# Antibody mutations at the surface of pyridoxamine 5'-phosphate oxidase

The surface covered by this antibody Fv spanned two helices, the edge of a β-sheet and adjoining loops of pyridoxamine 5'-phosphate oxidase from *Prauserella marina*. All structures were predicted, and each effect on binding was inferred from those models rather than measured.

Target sequence: MEQVDDRTALRLLSSVAYGRLAYSRHALPTIRPVNHLLDNGNILVYSRIDDGLDGAAGQIVAYEADSIGTAGELDWNVVVTGKAQLVGDDLAAAWFTKLLGIGAGPEPGTVLRISAELVAGYALPGEPG

Starting antibody: VH: DVQLQESGPSLVKPSQTLSLTCSVTGDSGISSVRSWIRKFPGNRLEYMGYVLFEKNNNYNPSLKSRISITRDTSKNQYYLDLNSVTTEDTATYYCANIFLDYWGQGTLVTVSA VL: DIVLTQSPATLSVTPGNSVSLSCRASQSIDRSLHWYQQKSHESPRLLIKFAKKLESGIPSRFSGSGSGTDFTLSINSVETEDFGMYFCQQFDELPLTFGGGTKLEIK

Structure prediction before any mutation:
């Protein structure tokens, strides 16, 4: 696989519905699969109220997405590193659950926003960006 | 810092297909979802629908099978096709993100014989 | 479809005075309502989200209130740059719908 530029990496990330959030919980590394959207270059991660992802807020986190869930093959992968912050309004959460049908359960969850401060993407040659 | 710009013909004849492109500029303009909205003469706004990821769509039922909204991820471009237009499709067309907090400049399309 | 009814259709005001714009929904939408401003030859600009929350960068003279079916946008001490169209928009269910608008014009 060849390294792609940041814009190509973020475009690939924006084409899939979920990824894996890595953060610290009680001084231990933790990885949680979560649904996401990109909105104008920001990564919005939906967390159900009982998932404990509120603890990621304020941390520098890593977020990974790849082609495996859709293609069954590792054609590309993207890791984004940045600060996670709780989103203070429910617009994104309402869109995730109510209007787009993303996420589980009838209860509203919370949304984390991850700034794309470092982006590392890799893809097979000829993958669409 | 994000710019959305609609482009396409400003004049379309009845029964033809109206085809528009939404181009995104700026480093932070990448989104999983893009919406299309139109504003008719007389200031009435109509939400047309969205595309999510690559191919998941939701369309206003009022447009039924006439509408197609698609995305080319490699170009970061979004497309609106509206088939079988009539003079009643004359409007300013906008692309926007899903939350409608950021809109393009809009492009006026006139449907006239 | 949820119908949003805005009143009045036109509101004439002298700069410095305060105004209130009404939006009524055909069914309860809780707080799932946005307010937009659109000036001539410009795109709509989001002012208020969730009926009451001021969008970043919007002057504090704008405020929103209401829940359920009756909503109000208030502009305290109207300035000359505030003239234009104001729309409410619901996001409780698809398709998203807009009110018919209120034109705010100089008296």

Numbering is sequential along each chain. Residues marked heavy or light belong to the antibody, and all others to the target. Each mutant was made from the running best, initially the starting antibody, and compared with it.

## Mutant 1

Heavy Phe53→Ser was paired with light Leu96→Phe. The CDR-H2 phenylalanine had covered Ser15, Val16, Ala17, Leu37 and Ile102, and the CDR-L3 leucine touched Trp95. Predicted binding was reduced. Light Phe96 still met Trp95, but heavy Ser53 only grazed Ser15, suggesting that a largely nonpolar patch had lost its cover.

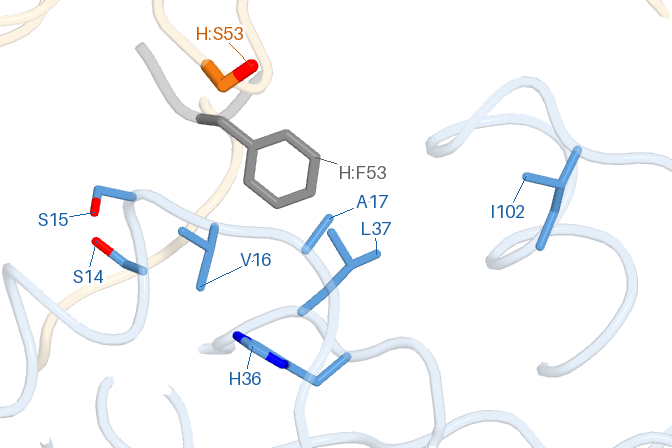
Heavy Phe53→Ser near Ser15, Ala17 and Leu37, with the old side chain gray, the new one orange and target residues blue. Only one of the repeated predictions is pictured each time, with dashes for its possible hydrogen bonds; only those that persist from model to model count as bonds in the text.

## Mutant 2

Heavy Ile30→Thr altered a CDR-H1 residue lying against Arg7, Leu10 and Arg11, while heavy Phe99→Ala removed a CDR-H3 ring touching Asp39, Leu44, Leu91, Ala92 and Trp95. Predicted binding was essentially unchanged. Heavy Thr30 lost Arg7 but kept the backbone hydrogen bonds to Asn40 and Gly41, and heavy Ala99 retained only Leu91. The ring appeared dispensable despite its reach.

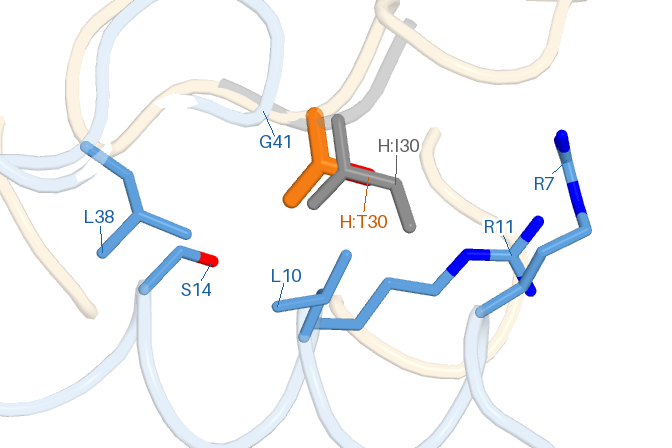
Heavy Ile30→Thr beside Arg7, Leu10 and Arg11.

## Mutant 3

Heavy Ile30→Leu, Ser31→Gly and Leu52→Tyr accompanied light Phe91→Leu. The old residues had, respectively, contacted the first helix, hydrogen-bonded to Asn40, brushed Leu37, Leu100 and Ile102, and touched Leu91. Predicted affinity fell sharply. Heavy Tyr52 bonded to the His36 backbone, but heavy Phe53 lost Leu37 and Ile102, possibly through crowding. Heavy Leu30 lost Arg7 and Arg11, and heavy Gly31 lost the Asn40 bonds, so several causes were plausible.

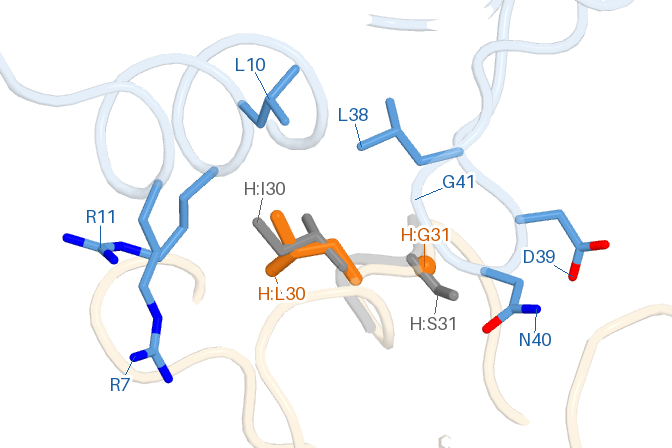
Heavy Ile30→Leu and Ser31→Gly near Leu10, Arg11 and Asn40.

## Mutant 4

Heavy Ile30→Thr, Phe53→Tyr and Phe99→Pro were combined with light Phe91→Ala, altering contacts with the first helix, the Ala17 patch, Trp95 and Leu91. The result was a large predicted loss. Heavy Tyr53 bonded to the His36 backbone, but heavy Pro99 and light Ala91 hardly reached the target. Removing both rings may have left the second helix poorly supported, and proline may have strained CDR-H3.

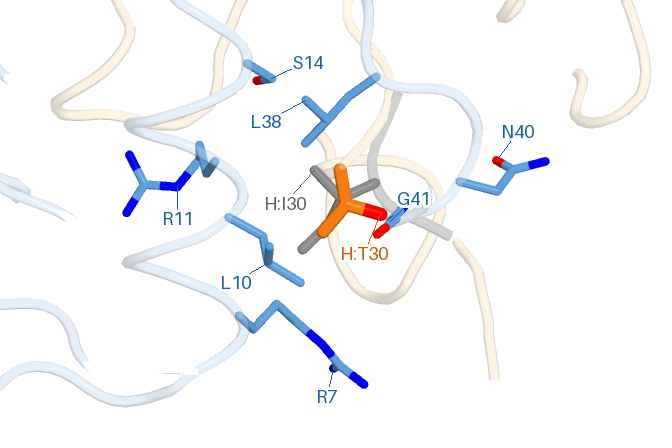
Heavy Ile30→Thr near Leu10, Asn40 and Gly41.

## Mutant 5

Heavy Phe53→Tyr was tested alone, at the ring covering Ser15 to Ala17, Leu37 and Ile102. Predicted binding improved, and this mutant became the running best. Tyrosine kept most of that packing, exchanged Ile102 for Leu100 and hydrogen-bonded to the His36 backbone. Its hydroxyl probably satisfied an exposed polar group while the ring continued to shield the nonpolar patch.

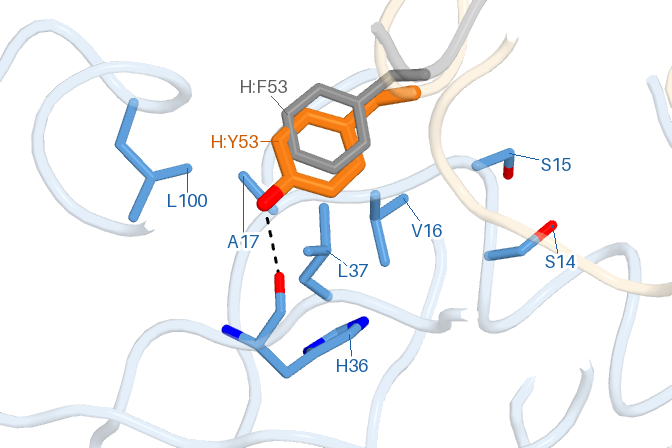
Heavy Phe53→Tyr beside Ala17, His36 and Leu37.

## Mutant 6

Heavy Gly26→Leu changed a residue that skimmed Arg7, and heavy Tyr53→His replaced the ring spanning Ala17, His36 and Leu37. Predicted affinity decreased. Heavy Leu26 made no lasting contact. Heavy His53 bonded to the Val16 and His36 backbones but lost Leu37 and Leu100, suggesting that hydrogen bonds could not substitute for nonpolar coverage.

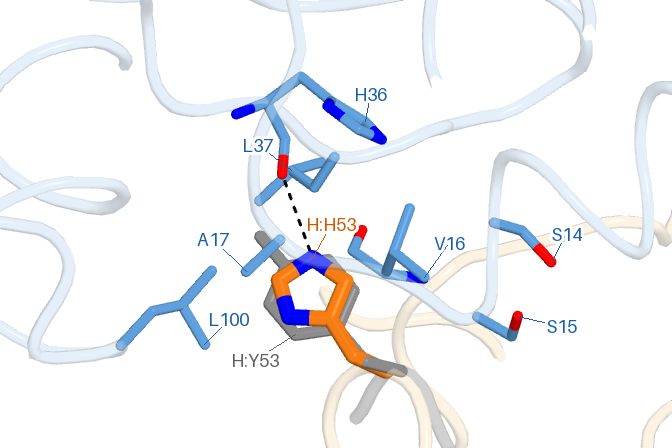
Heavy Tyr53→His near Val16, His36 and Leu37.

## Mutant 7

Heavy Gly26→Ser, Ser31→Arg and Arg34→Lys were joined by light Asp92→Ser. Heavy Gly26 and Arg34 had been peripheral, heavy Ser31 bonded to Asn40, and light Asp92 formed a salt bridge with Lys98. The mutant was far inferior by the score. Heavy Arg31 paired with Asp39, but the Lys98 bridge disappeared, heavy Ile30 lost Arg7 and Arg11, and heavy Ser32 lost its bond to Ser14. These losses apparently outweighed the new charge pair.

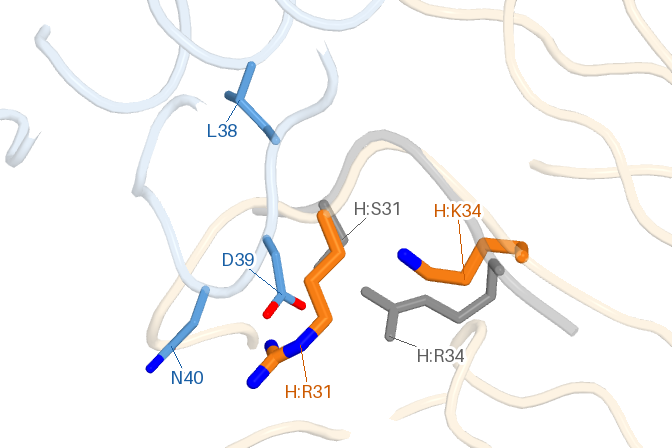
Heavy Ser31→Arg and Arg34→Lys near Asp39 and Asn40.

## Mutant 8

Heavy Ser31→Tyr replaced the serine hydrogen-bonded to the side chain and backbone of Asn40. Predicted affinity stayed about level. The ring lay against Asp39 and Asn40 without those bonds, so packing seemed to compensate for the lost polar contacts.

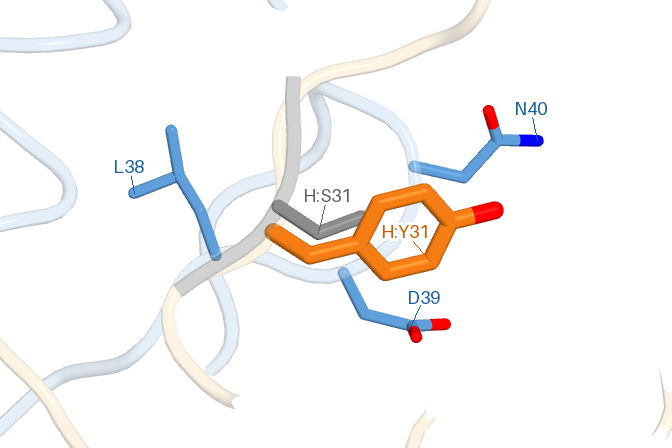
Heavy Ser31→Tyr beside Asp39 and Asn40.

## Mutant 9

This mutant carried heavy Gly26→Arg, Ser28→Asp, Ile98→Ala and Phe99→Leu. The old residues had, in order, skimmed Arg7, made a backbone bond with Gly41, touched Leu99, and contacted Asp39 and Trp95. There was no clear predicted gain or loss. Neither new charge found a partner, and the Gly41 bond was lost. Heavy Ala98 and Leu99 both reached Trp95, again suggesting that CDR-H3 tolerated smaller nonpolar side chains.

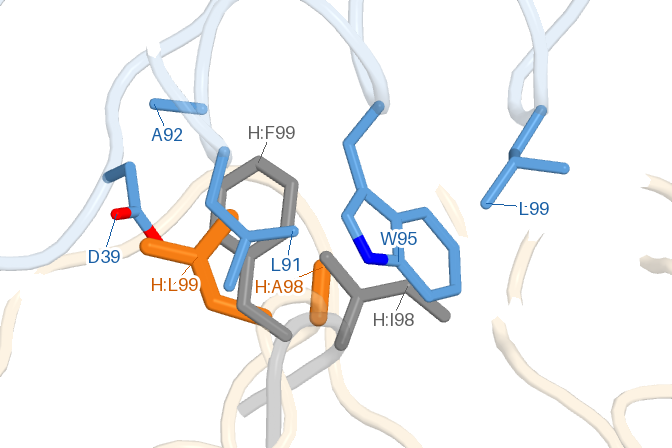
Heavy Ile98→Ala and Phe99→Leu near Leu91, Trp95 and Leu99.

## Mutant 10

Heavy Tyr50→Asp exchanged a CDR-H2 ring resting on Leu99 for a short acidic group. Predicted affinity fell. The aspartate scarcely reached Leu99 and formed no salt bridge with nearby Lys98. An unpaired charge probably suited this hydrophobic helix face poorly.

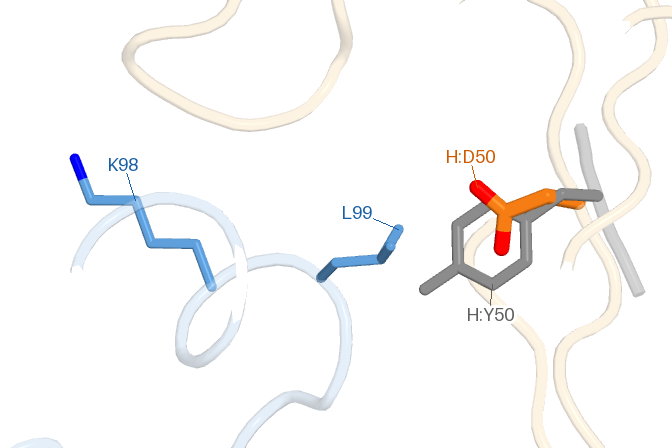
Heavy Tyr50→Asp near Lys98 and Leu99.

## Mutant 11

Heavy Ile30→Thr, Ser31→Arg and Tyr53→Asn were combined with light Leu96→Phe, at positions that had contacted the first helix, Asn40, the Ala17 patch and Trp95. Predicted binding was greatly reduced. The antibody could not be placed reliably on the target, so contacts offered no explanation.

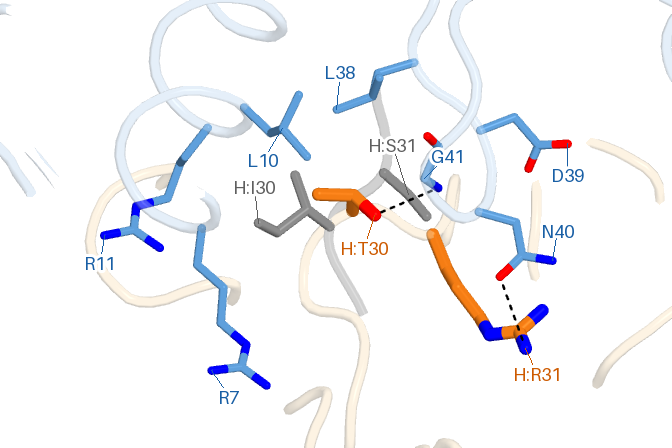
Heavy Ile30→Thr and Ser31→Arg with Leu10, Arg11 and Asn40.

## Mutant 12

Heavy Leu52→Phe enlarged a CDR-H2 residue in marginal contact with Leu99 and Leu100. The mutant was inferior by the score. Although the ring reached Leu37, Leu100 and Ile102, heavy Ser32 lost its bond to the Ser14 backbone. The same bond had vanished in mutant 3, which carried heavy Tyr52, so aromatic bulk here may have displaced CDR-H1.

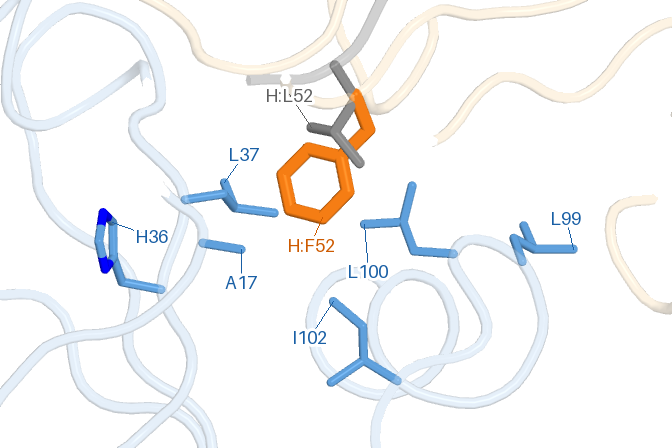
Heavy Leu52→Phe near Leu37, Leu100 and Ile102.

## Mutant 13

Heavy Ile30→Met, Tyr50→Arg and Tyr53→Trp, with light Asp92→Ser, replaced residues contacting the first helix, Leu99, the Ala17 patch and Lys98. Predicted affinity decreased steeply. Heavy Trp53 bonded to the backbone of Val16 instead of His36, heavy Arg50 only brushed Leu99 and Leu100, and the Lys98 salt bridge was lost. Any of these could have contributed.

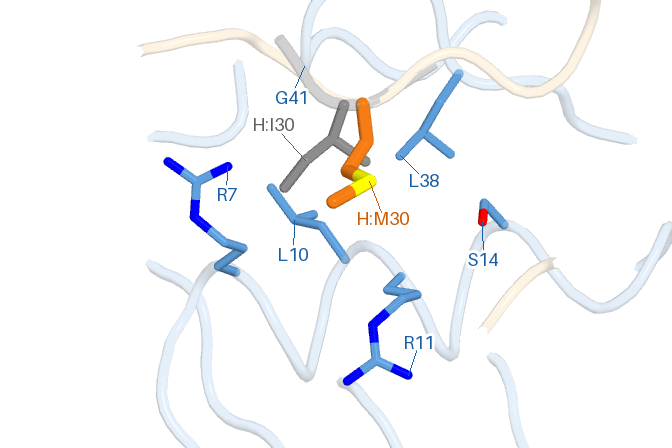
Heavy Ile30→Met near Leu10, Arg11 and Leu38.

## Mutant 14

Heavy Ser28→Gly, Ser31→Tyr and Phe99→Lys were combined with light Phe91→Met. The serines had bonded to Gly41 and Asn40, and both rings touched Trp95, the heavy one also meeting Asp39. Predicted affinity rose, and all four mutations entered the running best.

Heavy Lys99 formed a salt bridge with Asp39 while lying against Leu91 and Ala92, a setting suited to a nonpolar stem with a charged tip. Flexible light Met91 reached Leu91, Ala94, Trp95 and Leu99, and the heavy Gly28 backbone bonded to Arg7. Heavy Tyr31 had been neutral alone, but the contributions of the others could not be separated.

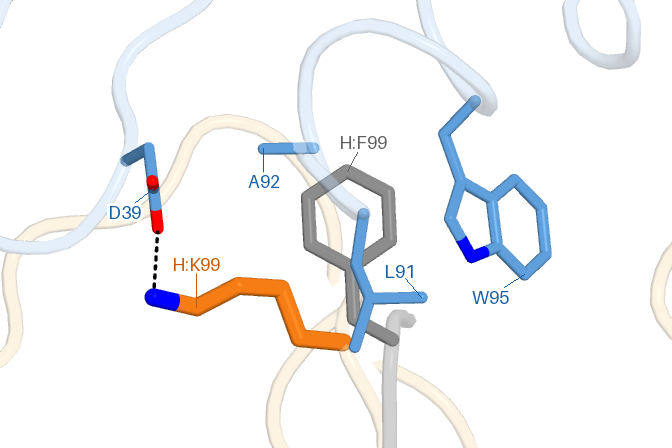
Heavy Phe99→Lys beside Asp39, Leu91 and Ala92.

## Mutant 15

Heavy Tyr53→Ile removed the ring bonded to His36, and heavy Glu54→Thr changed a neighbor whose backbone bonded to Ser15. A large predicted loss followed. Heavy Ile53 touched only Ser15, heavy Thr54 met Ala17, and both hydrogen bonds disappeared. A short, branched side chain probably could not span the patch, despite being hydrophobic.

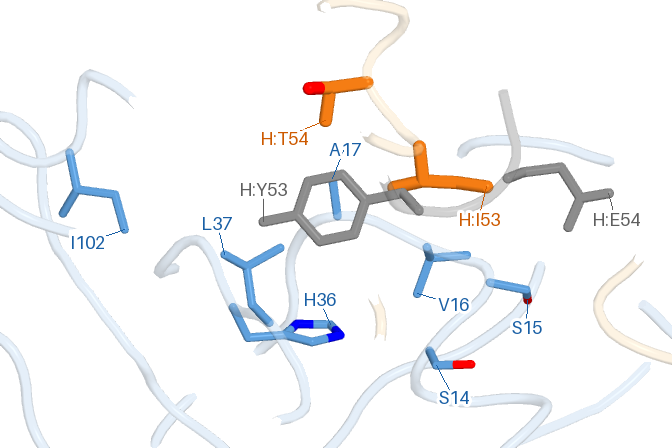
Heavy Tyr53→Ile and Glu54→Thr near Ser15, Ala17 and His36.

## Mutant 16

Light Asp92→Glu and Pro95→His both lay in CDR-L3. In the running best, the aspartate only grazed Lys98 and Leu99, and the proline had no persistent contact. Predicted binding improved, and both mutations were carried forward. Light Glu92 restored the salt bridge and backbone hydrogen bond to Lys98, plausibly helped by its longer side chain. Light His95 stayed clear of the target, although an effect on loop shape could not be excluded.

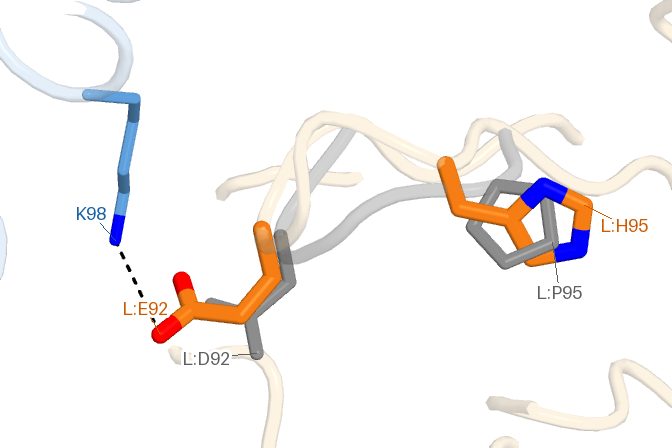
Light Asp92→Glu and Pro95→His, shown with Lys98.

## Mutant 17

Heavy Ser32→Phe replaced a residue hydrogen-bonded to the Ser14 and Leu38 backbones, and heavy Tyr50→Ile replaced a ring touching Trp95. Predicted affinity dropped markedly. Heavy Ile50 still met Trp95. Heavy Phe32 lost the hydrogen bonds and lay against Leu10 and Arg11, which heavy Ile30 no longer reached, suggesting that the ring had pushed CDR-H1 out of position.

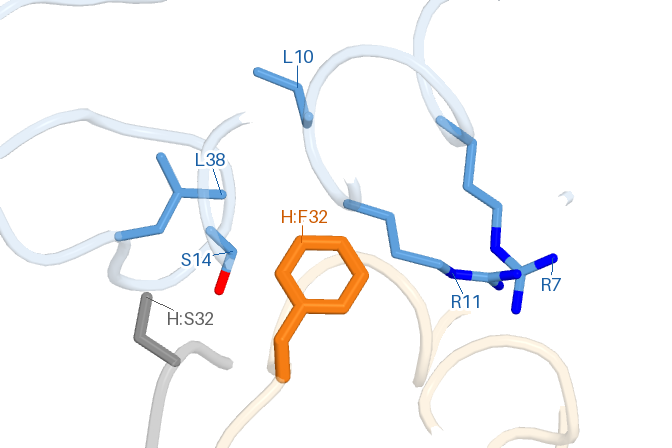
Heavy Ser32→Phe near Leu10, Ser14 and Leu38, with the old binder laid onto the new pose.

## Overall best design

Mutant 16 was the overall best, far superior to the start by the score and with a confidently predicted interface. It carried heavy Ser28→Gly, Ser31→Tyr, Phe53→Tyr and Phe99→Lys, and light Phe91→Met, Asp92→Glu and Pro95→His.

Final antibody: VH: DVQLQESGPSLVKPSQTLSLTCSVTGDGGIYSVRSWIRKFPGNRLEYMGYVLYEKNNNYNPSLKSRISITRDTSKNQYYLDLNSVTTEDTATYYCANIKLDYWGQGTLVTVSA VL: DIVLTQSPATLSVTPGNSVSLSCRASQSIDRSLHWYQQKSHESPRLLIKFAKKLESGIPSRFSGSGSGTDFTLSINSVETEDFGMYFCQQMEELHLTFGGGTKLEIK

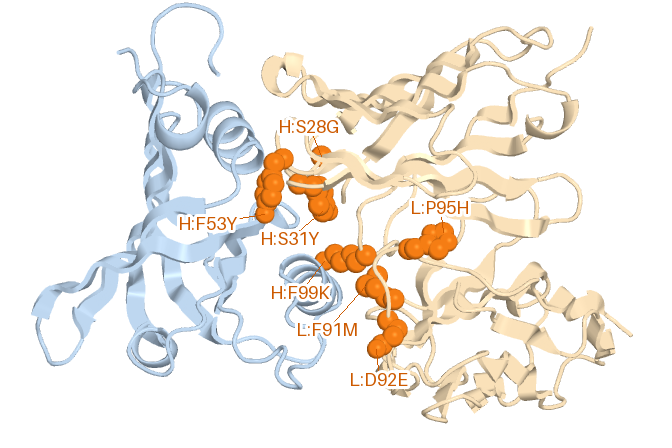
The final complex, with the target pale blue, the antibody pale orange and side chains that differ from the start as orange spheres.

## What the predictions favored

At the strand edge, the predictions favored keeping the small, polar heavy Ser32 bonded to Ser14 and Leu38, and heavy Ile30 against Leu10 and Arg11 with its backbone bonded to Asn40 and Gly41. Heavy position 31 accepted serine or tyrosine. Tyrosine at heavy 53, covering Ala17 and Leu37 while bonding to His36, gave the only predicted gain traceable to a single mutation.

Along the second helix, the favored designs placed nonpolar side chains, including heavy Tyr50, heavy Leu52 and light Met91, against Trp95 and Leu99. Complementary charges flanked them: heavy Lys99 at Asp39, although close to the like-charged Arg113, and light Glu92 at Lys98.

The predictions argued against aspartate at heavy 50 and phenylalanine at heavy 52. With less certainty, because the mutations came in groups, they also disfavored bulk at heavy 32, proline at heavy 99, serine at light 92, and anything tried at heavy 53 other than tyrosine or phenylalanine.